Single mutations in a minibinder against the cell cycle response regulator DivK

The chosen site on DivK, a two-component response regulator from Ktedonobacterales, poses a problem of mixed chemistry. Leucine, valine, isoleucine and aromatic side chains lie among acidic and basic residues and the polar backbone of loops. A partner must cover the nonpolar surface without stranding charges or hydrogen-bonding groups away from water.

Target sequence: MQQSHAANQQPTRDNHALQARTHGQRCILVVEDDRSLARLESDVLLHHGYTVIAVQSGEHAIAQLRRFVPDLVVLDLELSGAVHGRDVLRFLRSGTPVLLTTSSITVTRKYLRSHGESIILEHLAKPYSIQAFLHRVQHLLKVASQ

Starting binder, 84 residues: ELERAERALRLIRRHIERGSDPAIRAAVRRDAEAFFEAMARLARTERDRRRVEMYRAFFAGYDGSLDLLLSSLKNGVEAYLEEQ

The two are predicted to dock like this:
């Protein structure tokens, strides 16, 4: 599976992620408008045995969430464009864990107070390391499976 | 500074071509840091400065798979340069 700007924008090409779910592999949706960071996070997750769908906008994230239920969503709240990261959260199925990646703890706290009881959610403040990222992903997936 | 960043990318690509030798990990880190320093000097907005800081932190202290380190640096650096 090749990820490029053009290839990653073709939803029918994401059939690999759906096939991986039928074989028990965990699928992670990465929502990050920084293409370089989205690629870095995707590469790390793929190396550790996850399948990944990465999108660069809230609009594309919502489109994916209408097609399937990921095992985890990595979500940057500071998305550019008309659809904000918090709008993406409204399209999650109950029990879907979320890792919020953002520079602002204040925005995260406000959102958690209004939605937190129905969402398995953790925050990872930028900047963060590969190790911190993986630890939070693994922890959320463990919690969600309980 | 762009020339320094492109030189750093060429060195990273060369390490990939030579294969995975743990002894080159320090060289890979030096070349990656040279790239990030060049990008920080080119950054004109606070957003771009935070992006570079994020990339530096993402790789800081990573001592797992050298193959992952090399491929991730190459792919991320190339994507960043394509935006320029």
């Amino acid at each position: 599976m090749q990820q490029s700007h053009a290839a990653n924008q073709q939803p029918t090409r994401d059939n690999h992620a759906l096939q991986a779910r039928t074989h028990g592999q965990r699928c992670i949706l990465v929502v990050e408008d920084d293409r370089s960071l989205a690629r870095l996070e995707s590469d790390v997750l793929l190396h550790h045995g996850y399948t990944v769908i990465a999108v660069q906008s809230g609009e594309h994230a919502i489109a994916q969430l209408r097609r399937f239920v990921p095992d985890l969503v990595v979500l940057d709240l500071e998305l550019s464009g008309a659809v904000h990261g918090r709008d993406v959260l409204r399209f999650l199925r109950s029990g879907t864990p979320v890792l919020l990646t953002t520079s602002s703890i204040t925005v995260t706290r406000k959102y958690l107070r209004s939605h937190g009881e129905s969402i398995i959610l953790e925050h990872l403040a930028k900047p963060y390391s590969i190790q911190a990222f993986l630890h939070r992903v693994q922890h959320l997936l463990k919690v969600a499976s309980q | 500074e762009l020339e320094r960043a492109e030189r750093a990318l060429r060195l990273i690509r060369r390490h990939i071509e030579r294969g995975s030798d743990p002894a080159i990990r320090a060289a890979v880190r030096r070349d990656a840091e040279a790239f990030f320093e060049a990008m920080a000097r080119l950054a004109r907005t606070e957003r771009d400065r935070r992006r570079v800081e994020m990339y530096r932190a993402f790789f800081a202290g990573y001592d797992g798979s050298l193959d992952l380190l090399l491929s991730s640096l190459k792919n991320g650096v190339e994507a960043y340069l394509e935006e320029q």

All structures and effects on binding are a prediction model's estimates, and none has been measured. Each step makes one mutation in the template, the best binder up to that point.

Step 1. Ala57→Tyr, in binder helix 3, leaves predicted binding about the same. Both side chains rest against target Pro127, and the larger ring finds no further partner. Binder Arg51 adds a contact with target Asp34, but the template keeps alanine.

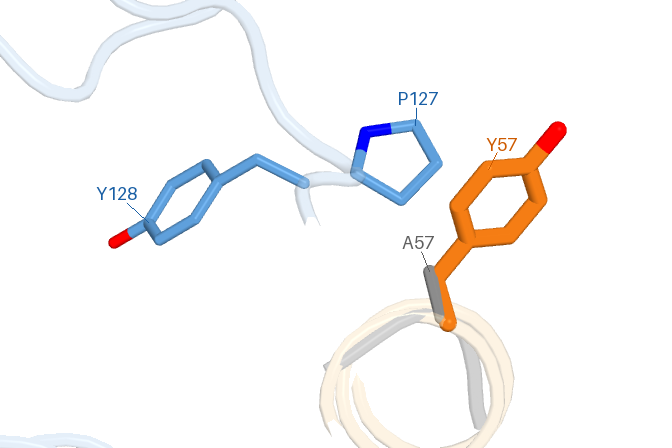
Ala57→Tyr near target Pro127 and Tyr128, with the old side chain gray, the new one orange and target residues blue. The close-ups each come from a single predicted structure, whose polar contacts are dashed; a bond that most other predictions lack is treated as absent in the text.

Step 2. Arg51→Gln, also in helix 3, is about equal by the score and is not kept. A salt bridge to target Asp34 becomes a hydrogen bond, suggesting that a neutral donor can serve this carboxylate as well as a positive charge does.

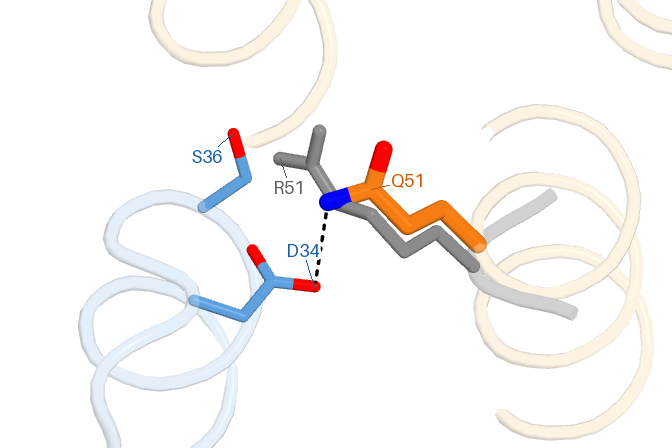
Arg51→Gln with target Asp34 and Ser36.

Step 3. Asp63→Glu has no clear effect on the modelled interaction. Either acid only grazes target Gln131 from the loop after binder helix 3, and aspartate stays.

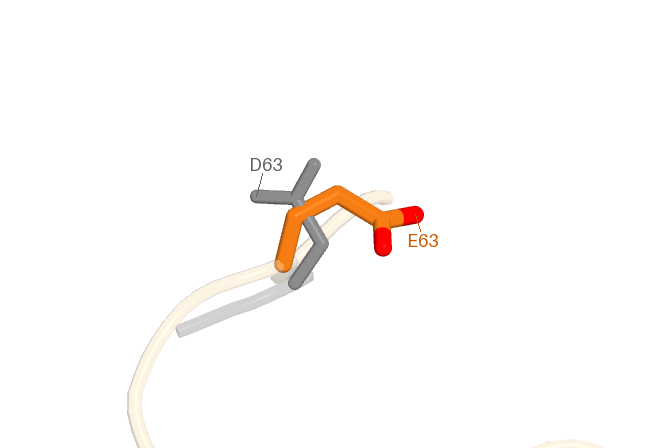
Asp63→Glu, with no target residue near enough to draw.

Step 4. Phe58→Val, in helix 3, is predicted to impair binding severely and is discarded. Phenylalanine nestles among target Leu40, Glu41, Val44, Tyr128, Ser129, Ile130 and Phe133, while its backbone hydrogen-bonds to those of Tyr128 and Ile130. With valine, the model cannot place the binder reliably. A short, branched side chain probably leaves this largely nonpolar pocket unfilled.

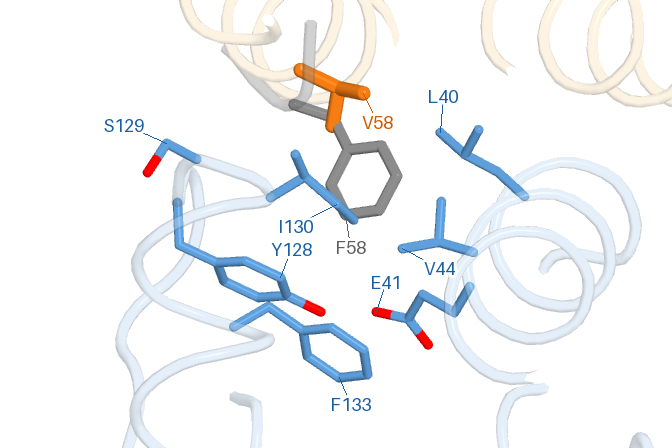
Phe58→Val among target Leu40, Val44, Tyr128, Ile130 and Phe133.

Step 5. Arg29→Ala, in helix 2, makes the design more likely to bind, by the model, and becomes the template. Neither residue touches the target consistently, so the contacts do not explain the gain. Alanine's preference for helices may help the binder hold its shape.

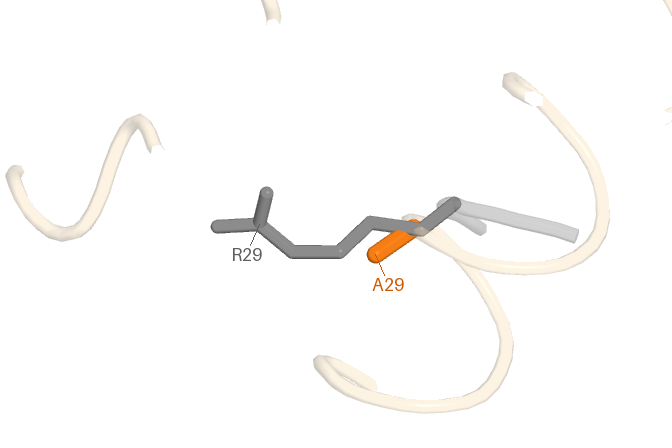
Arg29→Ala, with no target residue in drawing range.

Step 6. With Met54→Gln, in helix 3, the modelled interaction hardly changes. Glutamine retains methionine's contacts with target Leu37, Pro127 and Tyr128, loses Lys126 and hydrogen-bonds to the Tyr128 backbone. Binder Arg51 also gains a contact with target Asp34, and binder Tyr80 a backbone hydrogen bond with target Ser36. The polar gains may offset the loss of a greasier side chain, and methionine remains.

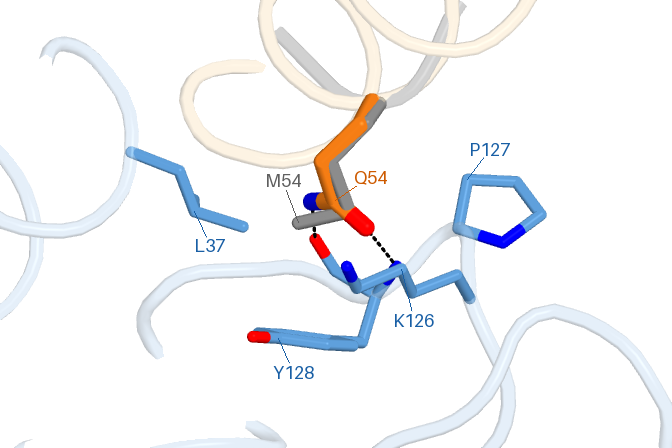
Met54→Gln beside target Leu37, Lys126, Pro127 and Tyr128.

Step 7. Phe58→Tyr is predicted to bind worse and is dropped. Tyrosine hydrogen-bonds to the backbone of target Leu40 and still touches Leu40, Val44 and Ile130. However, it loses Glu41, Tyr128, Ser129 and Phe133, along with the backbone bond to Tyr128. The added hydroxyl seems to make the ring too long to seat as before.

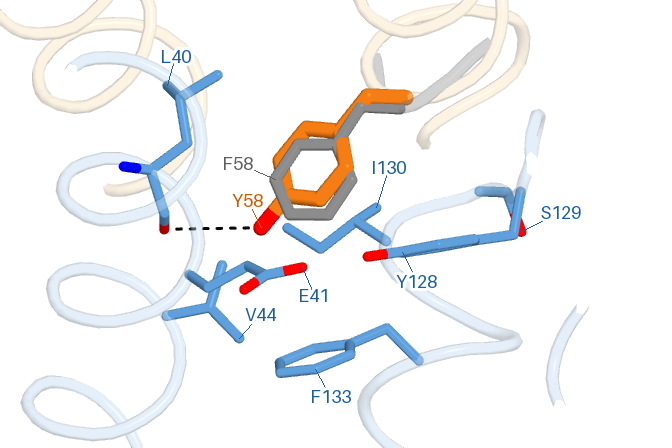
Phe58→Tyr among target Leu40, Val44, Tyr128, Ile130 and Phe133.

Step 8. Ser71→Lys, in helix 4, neither improves nor impairs predicted binding. Serine brushes target Asp43, whereas lysine forms no lasting contact despite its complementary charge. The template is unchanged.

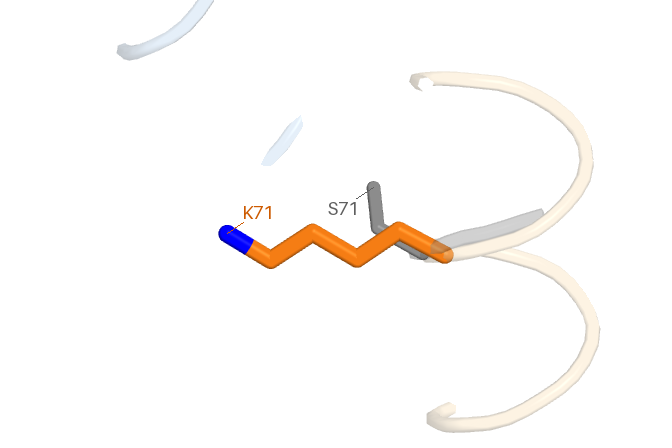
Ser71→Lys, with no target residue close enough to show.

Step 9. Asp48→Gln, in helix 3, makes the modelled interaction much stronger and is carried forward alongside Ala29. Neither side chain has a stable target contact, but the interface shifts. Binder Arg51 gains contacts with target Ser36 and Leu37, and binder Ala57 with target Tyr128. Binder Tyr55 loses its hydrogen bond to target Asp34, binder Ala79 eases away from target Ser36, and binder Glu83 no longer sits near the like charge of Asp34. Removing a negative charge may ease the approach to this acidic loop, and glutamine suits a helix better than aspartate, but both explanations are inferences.

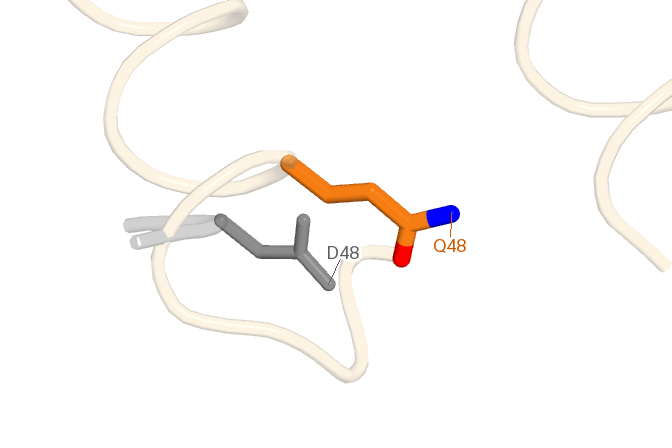
Asp48→Gln, with no target residue near enough to appear.

Step 10. Tyr62→Arg, in the loop after helix 3, is far inferior by the score and is rejected. Tyrosine lies against target Ile130, whereas the arginine variant yields no dependable complex. A flexible, charged side chain is presumably a poor cover for this nonpolar residue.

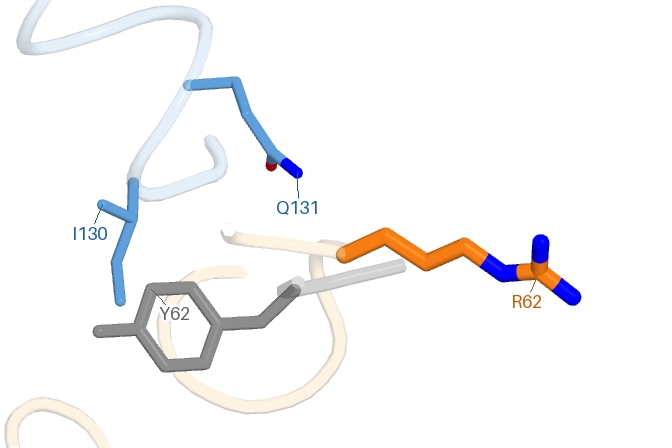
Tyr62→Arg near target Ile130 and Gln131.

Step 11. Phe58→His is about as likely to bind as the template, by the model, and does not replace it. Histidine gives up target Val44, Ser129 and Phe133 but still touches Leu40, Tyr128 and Ile130. It preserves the backbone pairing with Tyr128 and Ile130 and adds a hydrogen bond to the Tyr128 backbone, while binder Ser65 settles against target His47. A compact, flat ring apparently fits, with polar bonding perhaps making up for lost packing.

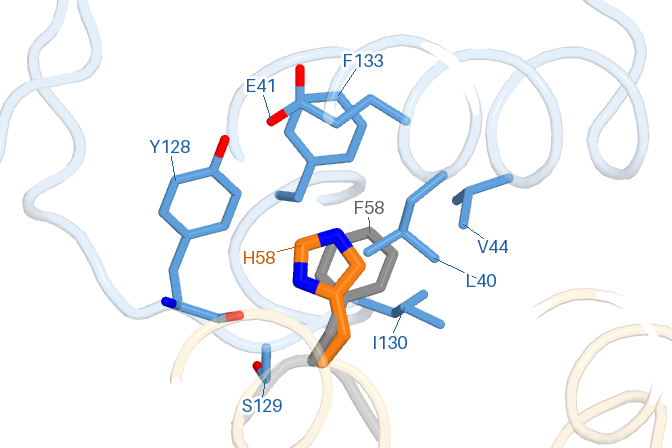
Phe58→His among target Leu40, Val44, Tyr128, Ile130 and Phe133.

Step 12. After Ala57→Met, predicted binding is essentially unchanged, so alanine stays. Methionine touches the same target residues, Pro127 and Tyr128. As with tyrosine, extra bulk here seems to be tolerated without benefit.

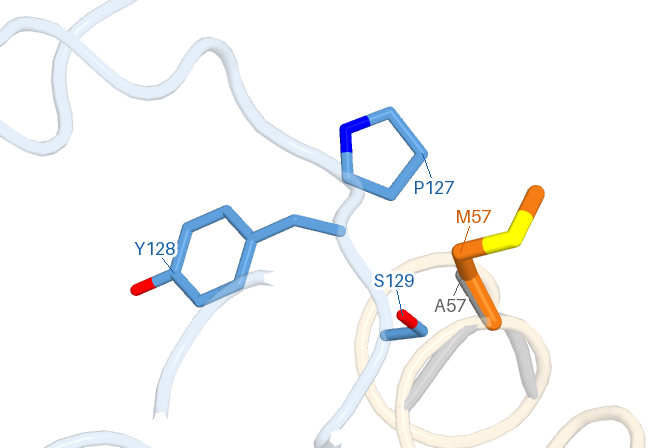
Ala57→Met beside target Pro127, Tyr128 and Ser129.

Step 13. Gly61→Asn, in the loop after helix 3, is level by the score and is not adopted. Both residues form a backbone hydrogen bond with target Gln131, which evidently does not require glycine.

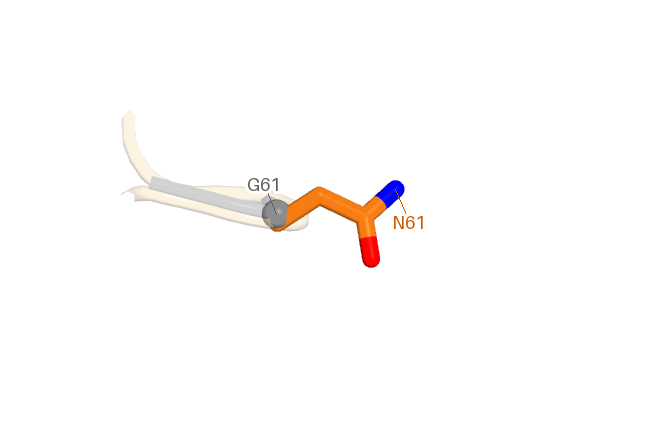
Gly61→Asn, shown without any target residue.

Step 14. Ser65→His, in the same loop, leaves the modelled interaction about as strong as before. Histidine turns a glancing contact with target His47 into a firmer one, but binder Asn75 loses its hydrogen bond to target Asp43. The changes may cancel, and serine is retained.

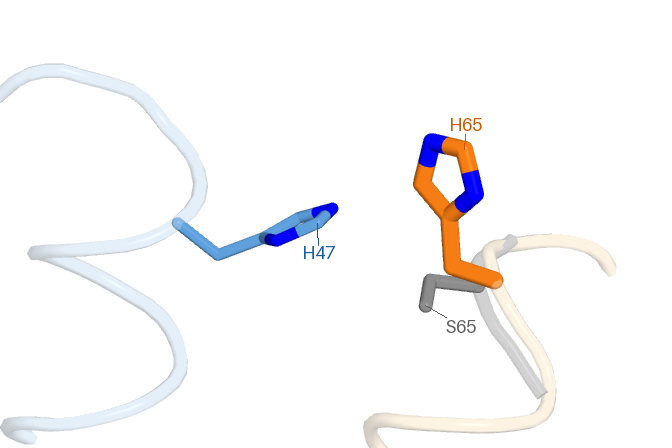
Ser65→His next to target His47.

Step 15. Phe58→Arg makes the design far less likely to bind, by the model, and is set aside. The ring's contacts around target Leu40, Val44, Ile130 and Phe133 give way to an uncertain placement of the binder. Burying a long, charged side chain in this pocket is probably too costly.

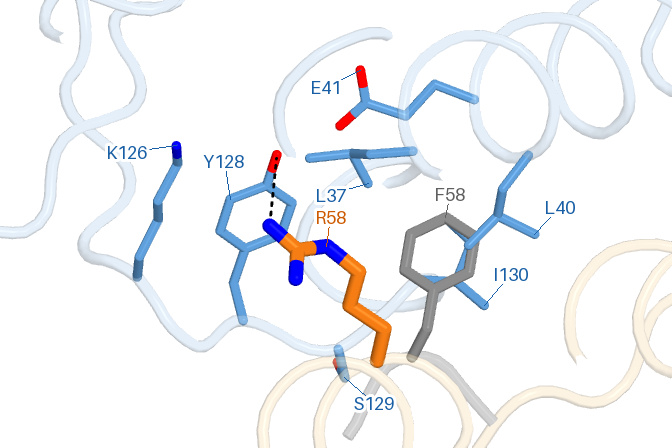
Phe58→Arg with target Leu37, Leu40, Glu41, Tyr128 and Ile130.

Step 16. Ala79→Ser, in helix 4, is predicted to bind about equally well and is not kept. A marginal contact with target Ser36 becomes a hydrogen bond, which may gain little over the bonds both hydroxyls could make with water.

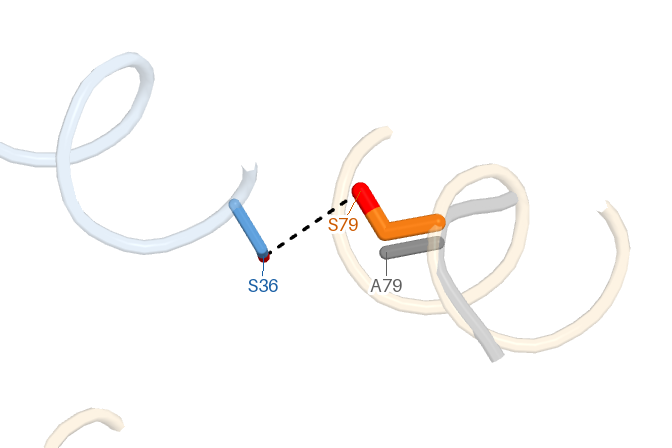
Ala79→Ser beside target Ser36.

Step 17. Val77→Leu, in helix 4, makes little difference to predicted binding, and valine remains. Neither residue engages the target steadily. Elsewhere, binder Glu82 gains a salt bridge with target Arg35, while binder Ala57 loses contact with target Tyr128.

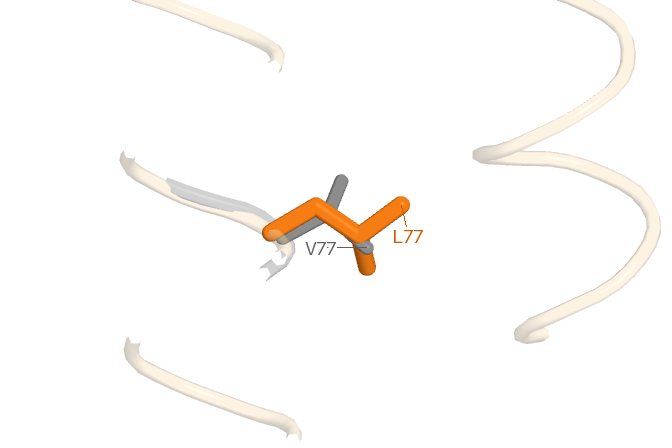
Val77→Leu, with no target residue within drawing distance.

Step 18. Arg50→Lys, in helix 3, is neither superior nor inferior by the score, so arginine stays. Lysine only skims target Ser103, to which arginine hydrogen-bonds, suggesting that this bond contributes little.

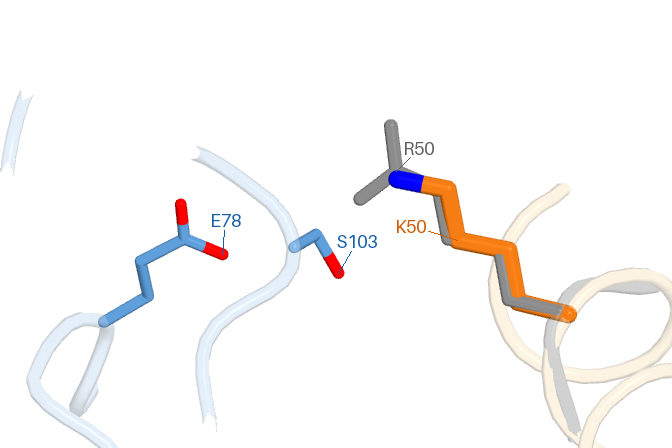
Arg50→Lys near target Glu78 and Ser103.

The best design is that of step 9, carrying Arg29→Ala + Asp48→Gln. It is predicted to bind far better than the starting binder, and its interface is modelled with confidence.

Final binder: ELERAERALRLIRRHIERGSDPAIRAAVARDAEAFFEAMARLARTERQRRRVEMYRAFFAGYDGSLDLLLSSLKNGVEAYLEEQ

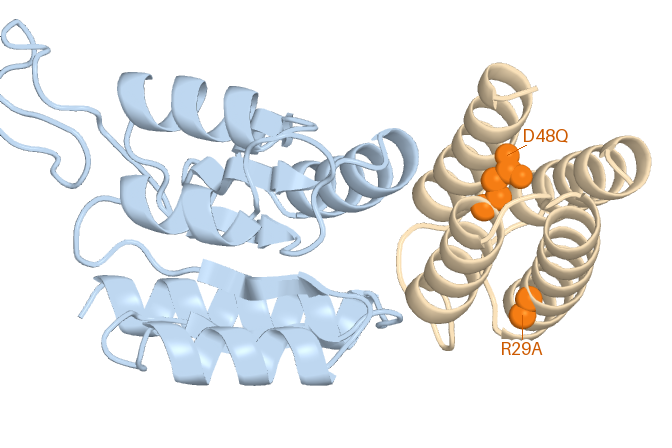
The final complex, with the target pale blue, the binder pale orange and the side chains of Ala29 and Gln48 as orange spheres.

Against this target, the predictions favor a nonpolar center built on binder Phe58 and Tyr62. Position 58 calls for a flat ring no longer than phenylalanine, seated among target Leu40, Val44 and Phe133, with its backbone paired to target Tyr128 and Ile130. Histidine is tolerated there, whereas tyrosine, and especially valine and arginine, are best avoided. At position 62, an aromatic cover for target Ile130 is strongly preferred to arginine, the only alternative tried.

Binder Met54, Tyr55, Phe59 and Leu68 extend the packing, and binder Asn75 hydrogen-bonds to target Asp43, though of these only Met54 is varied, and it accepts glutamine. The acidic target residues Asp33 and Asp34 pair with binder Arg47, and Asp34 also with Arg51, where a neutral donor suffices. Extra bulk or hydrogen bonds at the rim bring no clear predicted gain. Outside the contact surface, the model favors alanine over arginine at position 29 and, strongly, neutral glutamine over acidic aspartate at position 48.